Student: The target is a periplasmic protein from Neisseria: MNKRTGTVFLTVLSLVLSPMAVSKEKSINIAEDTSGLPAALSENLARTSLSMGVKEPVNIRSSNEGGNRYAVVSGSSSTSCKIKLSKDDQPKILGVSCK

The starting antibody Fv, with each chain numbered sequentially, is: VH: EVQLVQSGAEVKKPGSSVKVSCKASGGSFSDSAISWVRQAPGQGLEWMGAIYVVADFTNYAQKFQGRVTITADESTSTAYMELSSLRSEDTAVYYCARPKEGQQALHYWGQGTLVTVSS VL: NFMLTQPHSVSESPGKTVTISCTRSSGSIGDYYVQWYQQRPGSAPTTVIYENDKRPSGVPDRFSGSIDSSSNSASLTISGLKTEDEADYYCQSSGGDNNPMVFGGGTKLTVL

Every structure and binding outcome discussed here is a computer prediction rather than a measurement.

What does VH Tyr52 to Phe do?

Tutor: It brings a large predicted gain and becomes the baseline. Either ring at this CDR-H2 position lies against target Thr48, Met52 and Val96. Since the partners stay the same, the likely benefit is that a polar hydroxyl no longer needs accommodating beside a mostly hydrophobic patch.

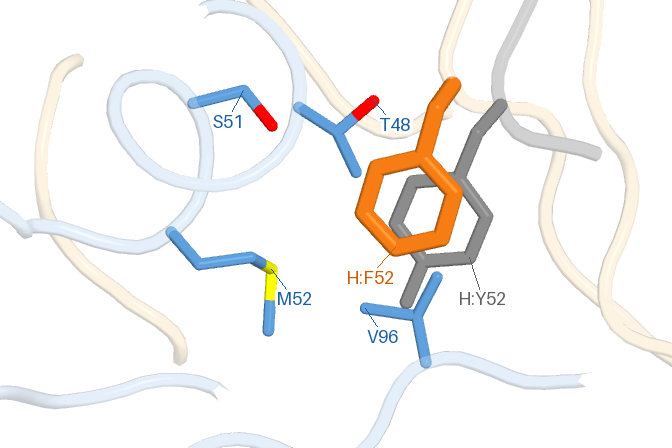
VH Tyr52 to Phe, with the old side chain gray, the new one orange, and target Thr48, Ser51, Met52 and Val96 blue. The close-ups each come from a single predicted structure, whose polar contacts are dashed; a bond that most other predictions lack is treated as absent in the text.

Student: How about VL Gly96 to Tyr?

Tutor: The modelled interface deteriorates, so the baseline stands. This CDR-L3 glycine only grazes target Ser97, whereas tyrosine rests against Lys82, Ser97 and Lys99. Added contact does not guarantee a benefit: the loop may have trouble housing a bulky ring.

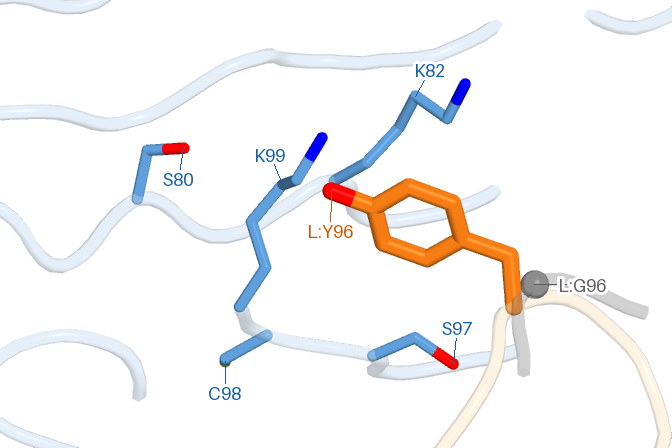
VL Gly96 to Tyr, with target Lys82, Ser97 and Lys99.

Student: And VH Gly102 to Thr with VL Tyr32 to Asp?

Tutor: The predicted loss is large, and the antibody adopts a different pose. In CDR-L1, the ring lying against target Cys98 and Lys99 gives way to an aspartate hydrogen-bonded to Ser78. In CDR-H3, glycine's faint contacts around target Leu50 to Lys55 shift to Lys26, Ile28, Arg47 and Leu50. Either the lost ring or the added branching could be responsible.

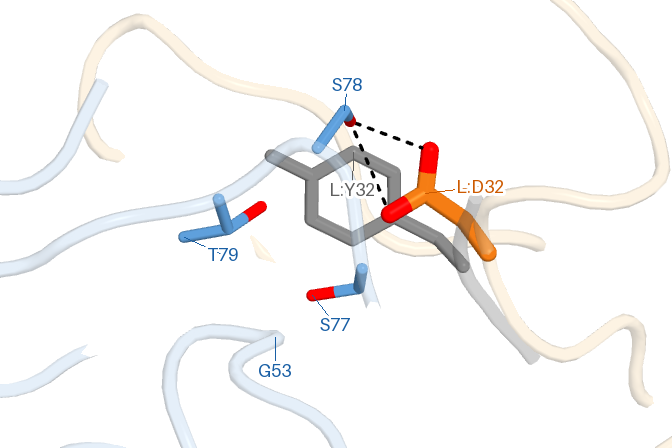
VL Tyr32 to Asp near target Ser77, Ser78 and Thr79, with the old binder overlaid on the new pose.

Student: What comes of VH Phe52 to Tyr plus VL Pro100 to Val?

Tutor: The prediction is about level, and neither swap is kept. Tyrosine retains target Met52 and Val96 but drops Thr48, while the CDR-L3 valine loses proline's faint touch on Val96. Elsewhere, VH Ala55 meets target Thr48, and the CDR-L3 backbone gains hydrogen bonds to Val96 and Ser97, perhaps offsetting the hydroxyl's return.

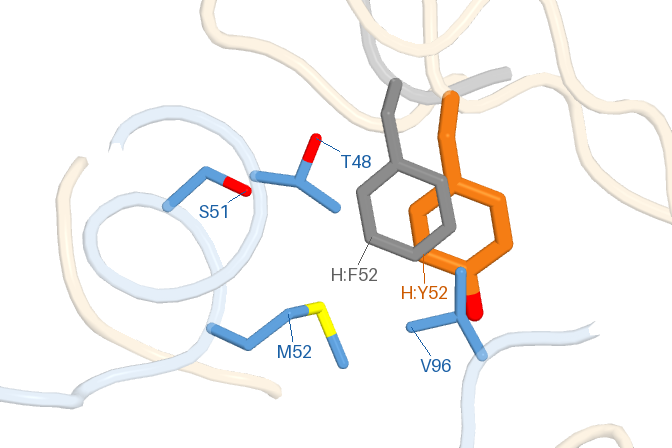
VH Phe52 to Tyr, with target Thr48, Met52 and Val96.

Student: And pairing VH Phe52 to Tyr with VL Tyr33 to Leu?

Tutor: That mutant shows a predicted loss. VH residue 52 keeps its partners, but the CDR-L1 leucine cannot make tyrosine's hydrogen bond to target Ser78. VH Asp31 also comes near the like-charged target Glu25, although VL Ser94 gains a bond to the Cys98 backbone. The two swaps' effects cannot be separated.

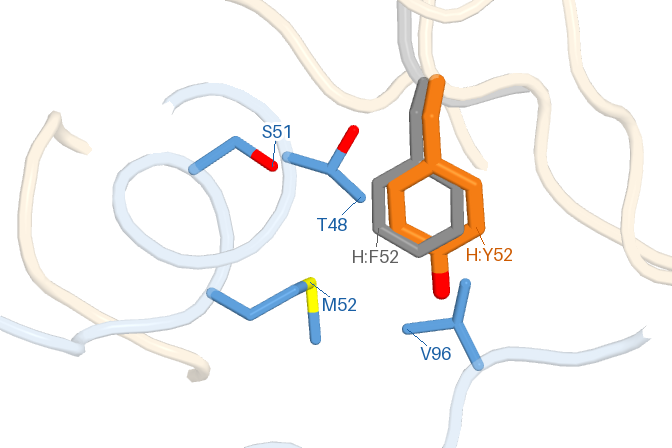
VH Phe52 to Tyr, beside target Thr48, Ser51, Met52 and Val96.

Student: What about VH Phe57 to Tyr?

Tutor: The modelled interface deteriorates. Both CDR-H2 rings cover target Ile93 through Val96, and CDR-L3 even gains hydrogen bonds, so the contacts offer no clear cause. The hydroxyl may be costly to bury here.

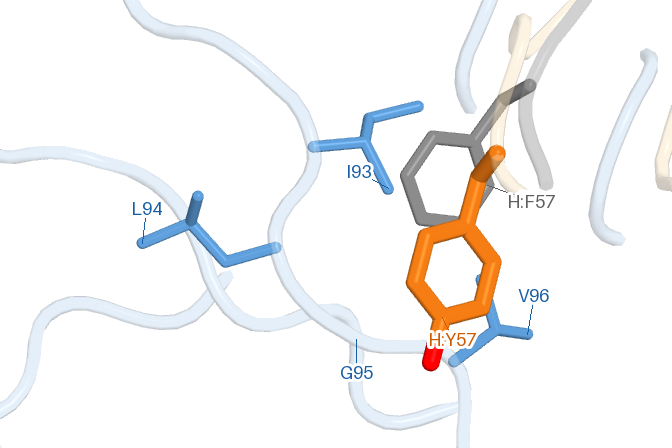
VH Phe57 to Tyr, along target Ile93 through Val96.

Student: How does VL Tyr33 to Ala fare?

Tutor: Little changes in the prediction, so tyrosine stays. The hydrogen bond to target Ser78 disappears, but VL Ser94 bonds to the Cys98 backbone, and VH Gln104 trades its bond to the Met52 backbone for one to that of Lys99. Such rearrangement may compensate.

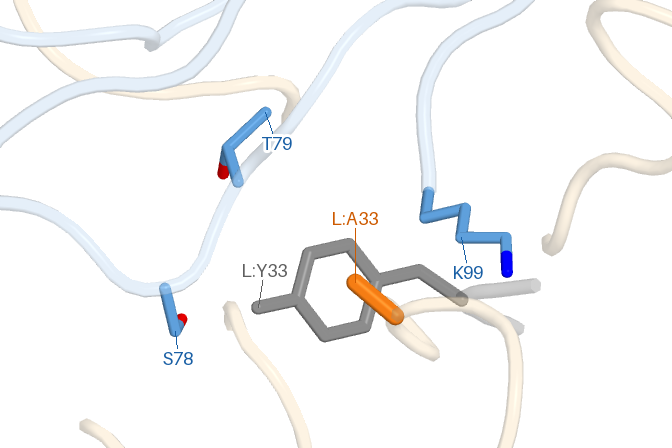
VL Tyr33 to Ala, with target Ser78, Thr79 and Lys99.

Student: And VH Ser32 to His?

Tutor: It is roughly neutral in the model and is not kept. The CDR-H1 serine has no stable partner, and histidine merely brushes target Ser51.

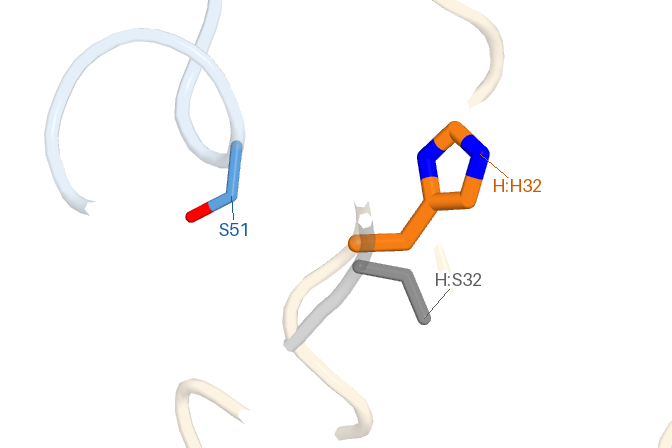
VH Ser32 to His, near target Ser51.

Student: What happens with VH Asn59 to Gln and VL Gly96 to Asn?

Tutor: The modelled interface improves, and both swaps join the baseline. In CDR-H2, glutamine gives up asparagine's hydrogen bond to the target Val96 backbone, while VL residue 96 still only skims Ser97. The benefit may be indirect: neighbouring VL Asp97 now forms a salt bridge with target Lys84 and sits against Gly95.

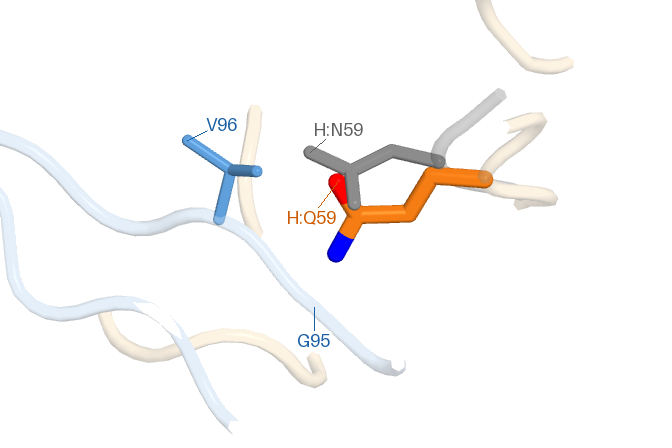
VH Asn59 to Gln, with target Gly95 and Val96.

Student: How about VH Phe52 to Leu with VL Asp97 to Ile?

Tutor: A predicted loss follows. Leucine holds target Met52 and Val96 but no longer reaches Thr48. Isoleucine lies against target Lys84 and Gly95 through Ser97, yet cannot pair with the lysine's charge. The missing ring, the missing salt bridge or both may matter.

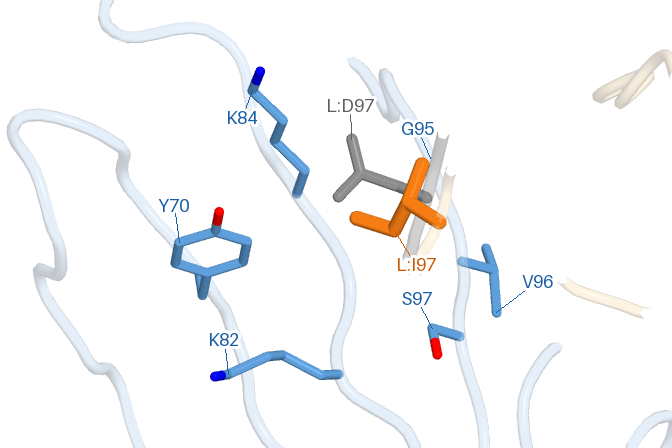
VL Asp97 to Ile, with target Lys84 and Gly95 through Ser97.

Student: And VH Ser28 to His with VH Phe57 to Trp?

Tutor: Here the modelled interface deteriorates. Residue 28, in CDR-H1, makes no lasting contact either way. Tryptophan still covers target Ile93 through Val96 and adds a hydrogen bond to the Ile93 backbone, so the contacts leave the loss unexplained. Given the tyrosine result, phenylalanine may simply fit this strand best.

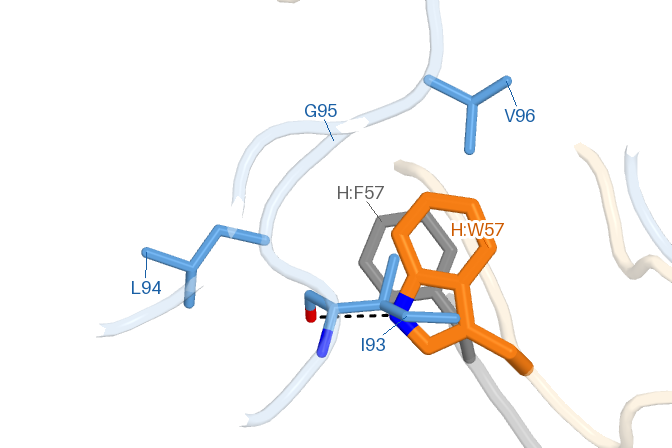
VH Phe57 to Trp, along target Ile93 through Val96.

Student: What do VH Ser30 to Gly and VH Gly102 to Glu do together?

Tutor: They give a predicted loss. Residue 30 has no steady partner before or after. Glutamate leans on target Lys55, replacing glycine's light contact with Leu50 through Gly53. As with threonine, a side chain may hinder CDR-H3's approach, though neither mutant isolates this position.

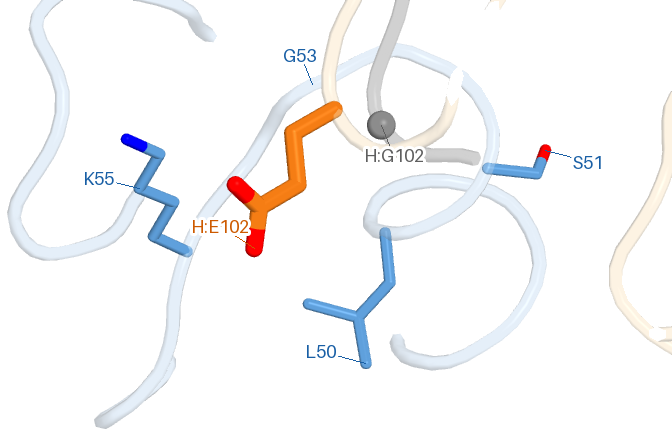
VH Gly102 to Glu, with target Leu50, Ser51, Gly53 and Lys55.

Student: What about VH Ser28 to Thr with VL Tyr32 to Lys?

Tutor: The result is a predicted loss. VH residue 28 remains unengaged, while lysine exchanges the ring's contact with target Cys98 and Lys99 for a hydrogen bond to Ser97. A flexible, charged chain is probably a poor substitute for that broad aromatic face.

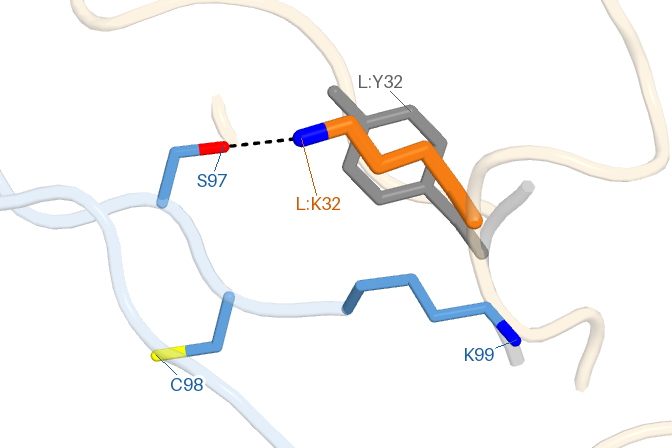
VL Tyr32 to Lys, with target Ser97, Cys98 and Lys99.

Student: And VH Ala55 to Ile with VH Glu101 to Tyr?

Tutor: This pair gives a predicted gain and enters the baseline. In CDR-H2, isoleucine settles against target Asn44 and Thr48, which alanine hardly reaches. In CDR-H3, tyrosine covers target Leu50 and Ser51, where glutamate has no stable contact. VH Gly102 also gains a backbone-to-backbone hydrogen bond with Ser51, and VL Tyr33 bonds to Thr79. Fuller coverage of the target helix plausibly helps, but each swap's share is unknown.

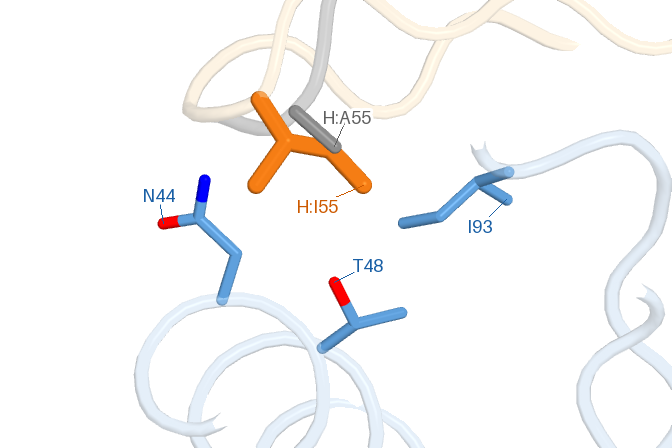
VH Ala55 to Ile near target Asn44, Thr48 and Ile93, with the old binder overlaid on the new pose.

Student: How does VH Lys100 to Asn fare?

Tutor: The modelled interface deteriorates. This CDR-H3 lysine only grazes target Ser51, and asparagine has no steady contact. Yet VL Asp97 loses its salt bridge to target Lys84, and VL Tyr32 leaves Cys98, suggesting that lysine helps position the antibody.

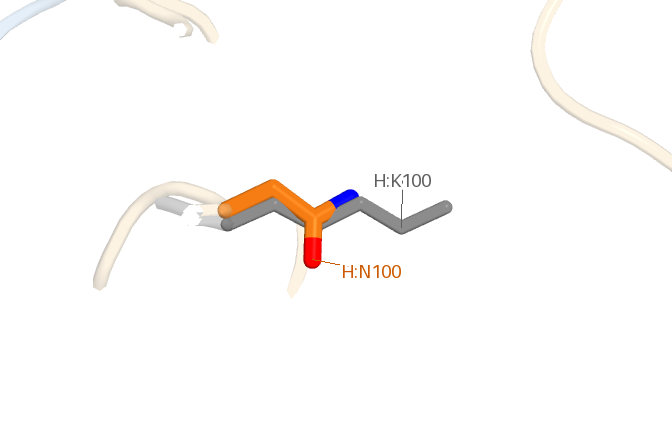
VH Lys100 to Asn, with the old binder overlaid on the new pose and no target residue close enough to show.

Student: What about VH Ser28 to Arg?

Tutor: The prediction is essentially unchanged, and serine stays. Even this long, charged side chain finds no lasting target partner.

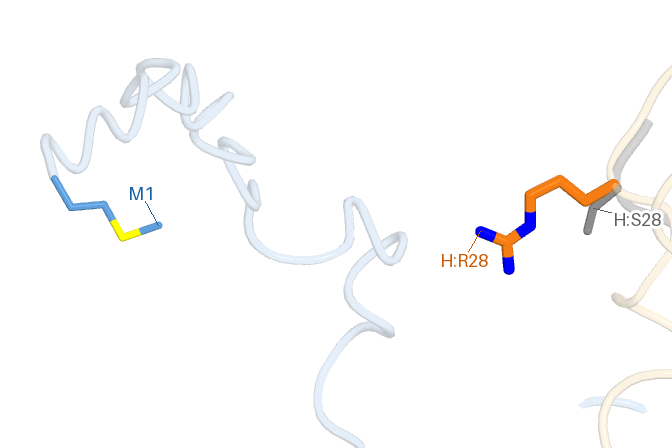
VH Ser28 to Arg, with target Met1.

Student: And VH Phe52 to Tyr with VH Gln59 to Asn?

Tutor: The mutant is modelled as about even with the baseline, which stands. Tyrosine keeps the ring's partners, and both amides at 59 hydrogen-bond to the target Val96 backbone in this setting. VH Val54 gains target Asn44, VH Ile55 shifts from Thr48 to Ile93, and VL Tyr32 loses Cys98. Phenylalanine's advantage apparently depends on its surroundings.

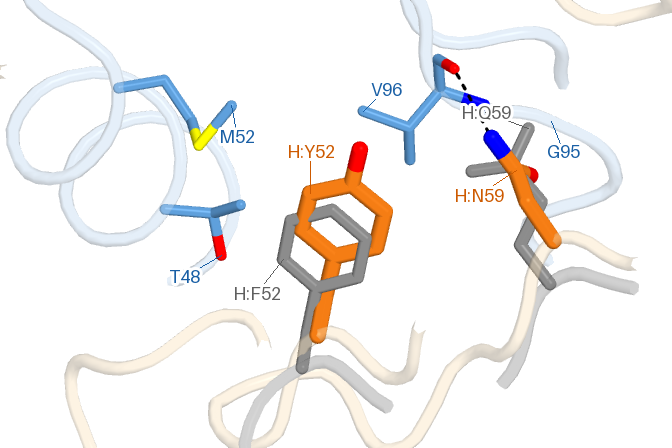
VH Phe52 to Tyr and VH Gln59 to Asn, with target Thr48, Met52, Gly95 and Val96.

Student: What does VH Ser28 to Val do?

Tutor: It makes no appreciable predicted difference and is not kept. Like serine, valine forms no stable contact with the target.

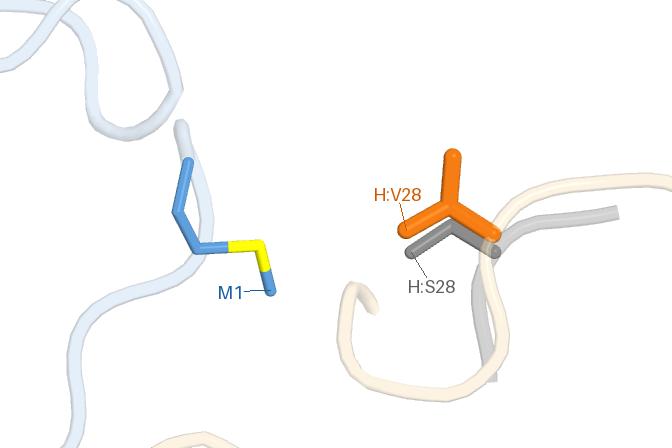
VH Ser28 to Val, with target Met1.

Student: Which design ranks highest overall?

Tutor: The one combining VH Tyr52 to Phe, Ala55 to Ile, Asn59 to Gln and Glu101 to Tyr with VL Gly96 to Asn. It has a confidently modelled interface and a large predicted gain over the start: VH: EVQLVQSGAEVKKPGSSVKVSCKASGGSFSDSAISWVRQAPGQGLEWMGAIFVVIDFTQYAQKFQGRVTITADESTSTAYMELSSLRSEDTAVYYCARPKYGQQALHYWGQGTLVTVSS VL: NFMLTQPHSVSESPGKTVTISCTRSSGSIGDYYVQWYQQRPGSAPTTVIYENDKRPSGVPDRFSGSIDSSSNSASLTISGLKTEDEADYYCQSSGNDNNPMVFGGGTKLTVL

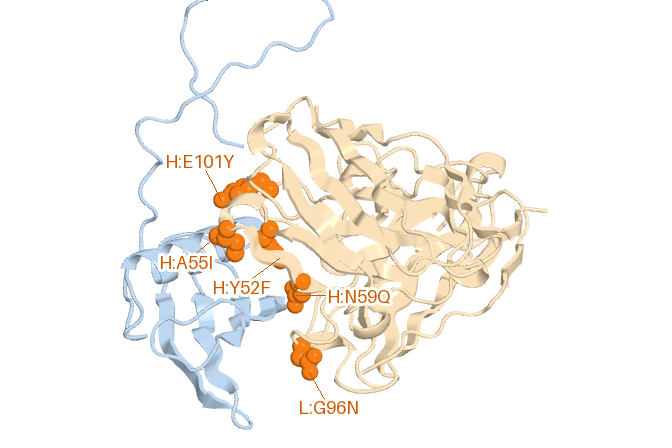
The final complex, with the target pale blue, the binder pale orange, and side chains that differ from the start as orange spheres.

Student: So what does this target want from a binder?

Tutor: The predictions favor a hydrophobic CDR-H2: VH Phe52 against target Thr48, Met52 and Val96, and VH Phe57 along Ile93 through Val96. VH Ile55 and Tyr101, favored as a pair, extend coverage of the helix, where VH Gly102 and Gln104 supply hydrogen bonds to the backbone. An amide at VH 59 can bond to the target strand.

On VL, the models favor an aromatic ring at 32 against target Cys98 and Lys99, and an acid at 97 facing Lys84, though both lessons come from paired swaps. They argue against tyrosine or tryptophan at VH 57, tyrosine at VL 96, asparagine in place of VH Lys100, and probably a charge at VL 32 or a side chain at VH 102. Varying VH 28, which never engages the target steadily, offers little predicted benefit.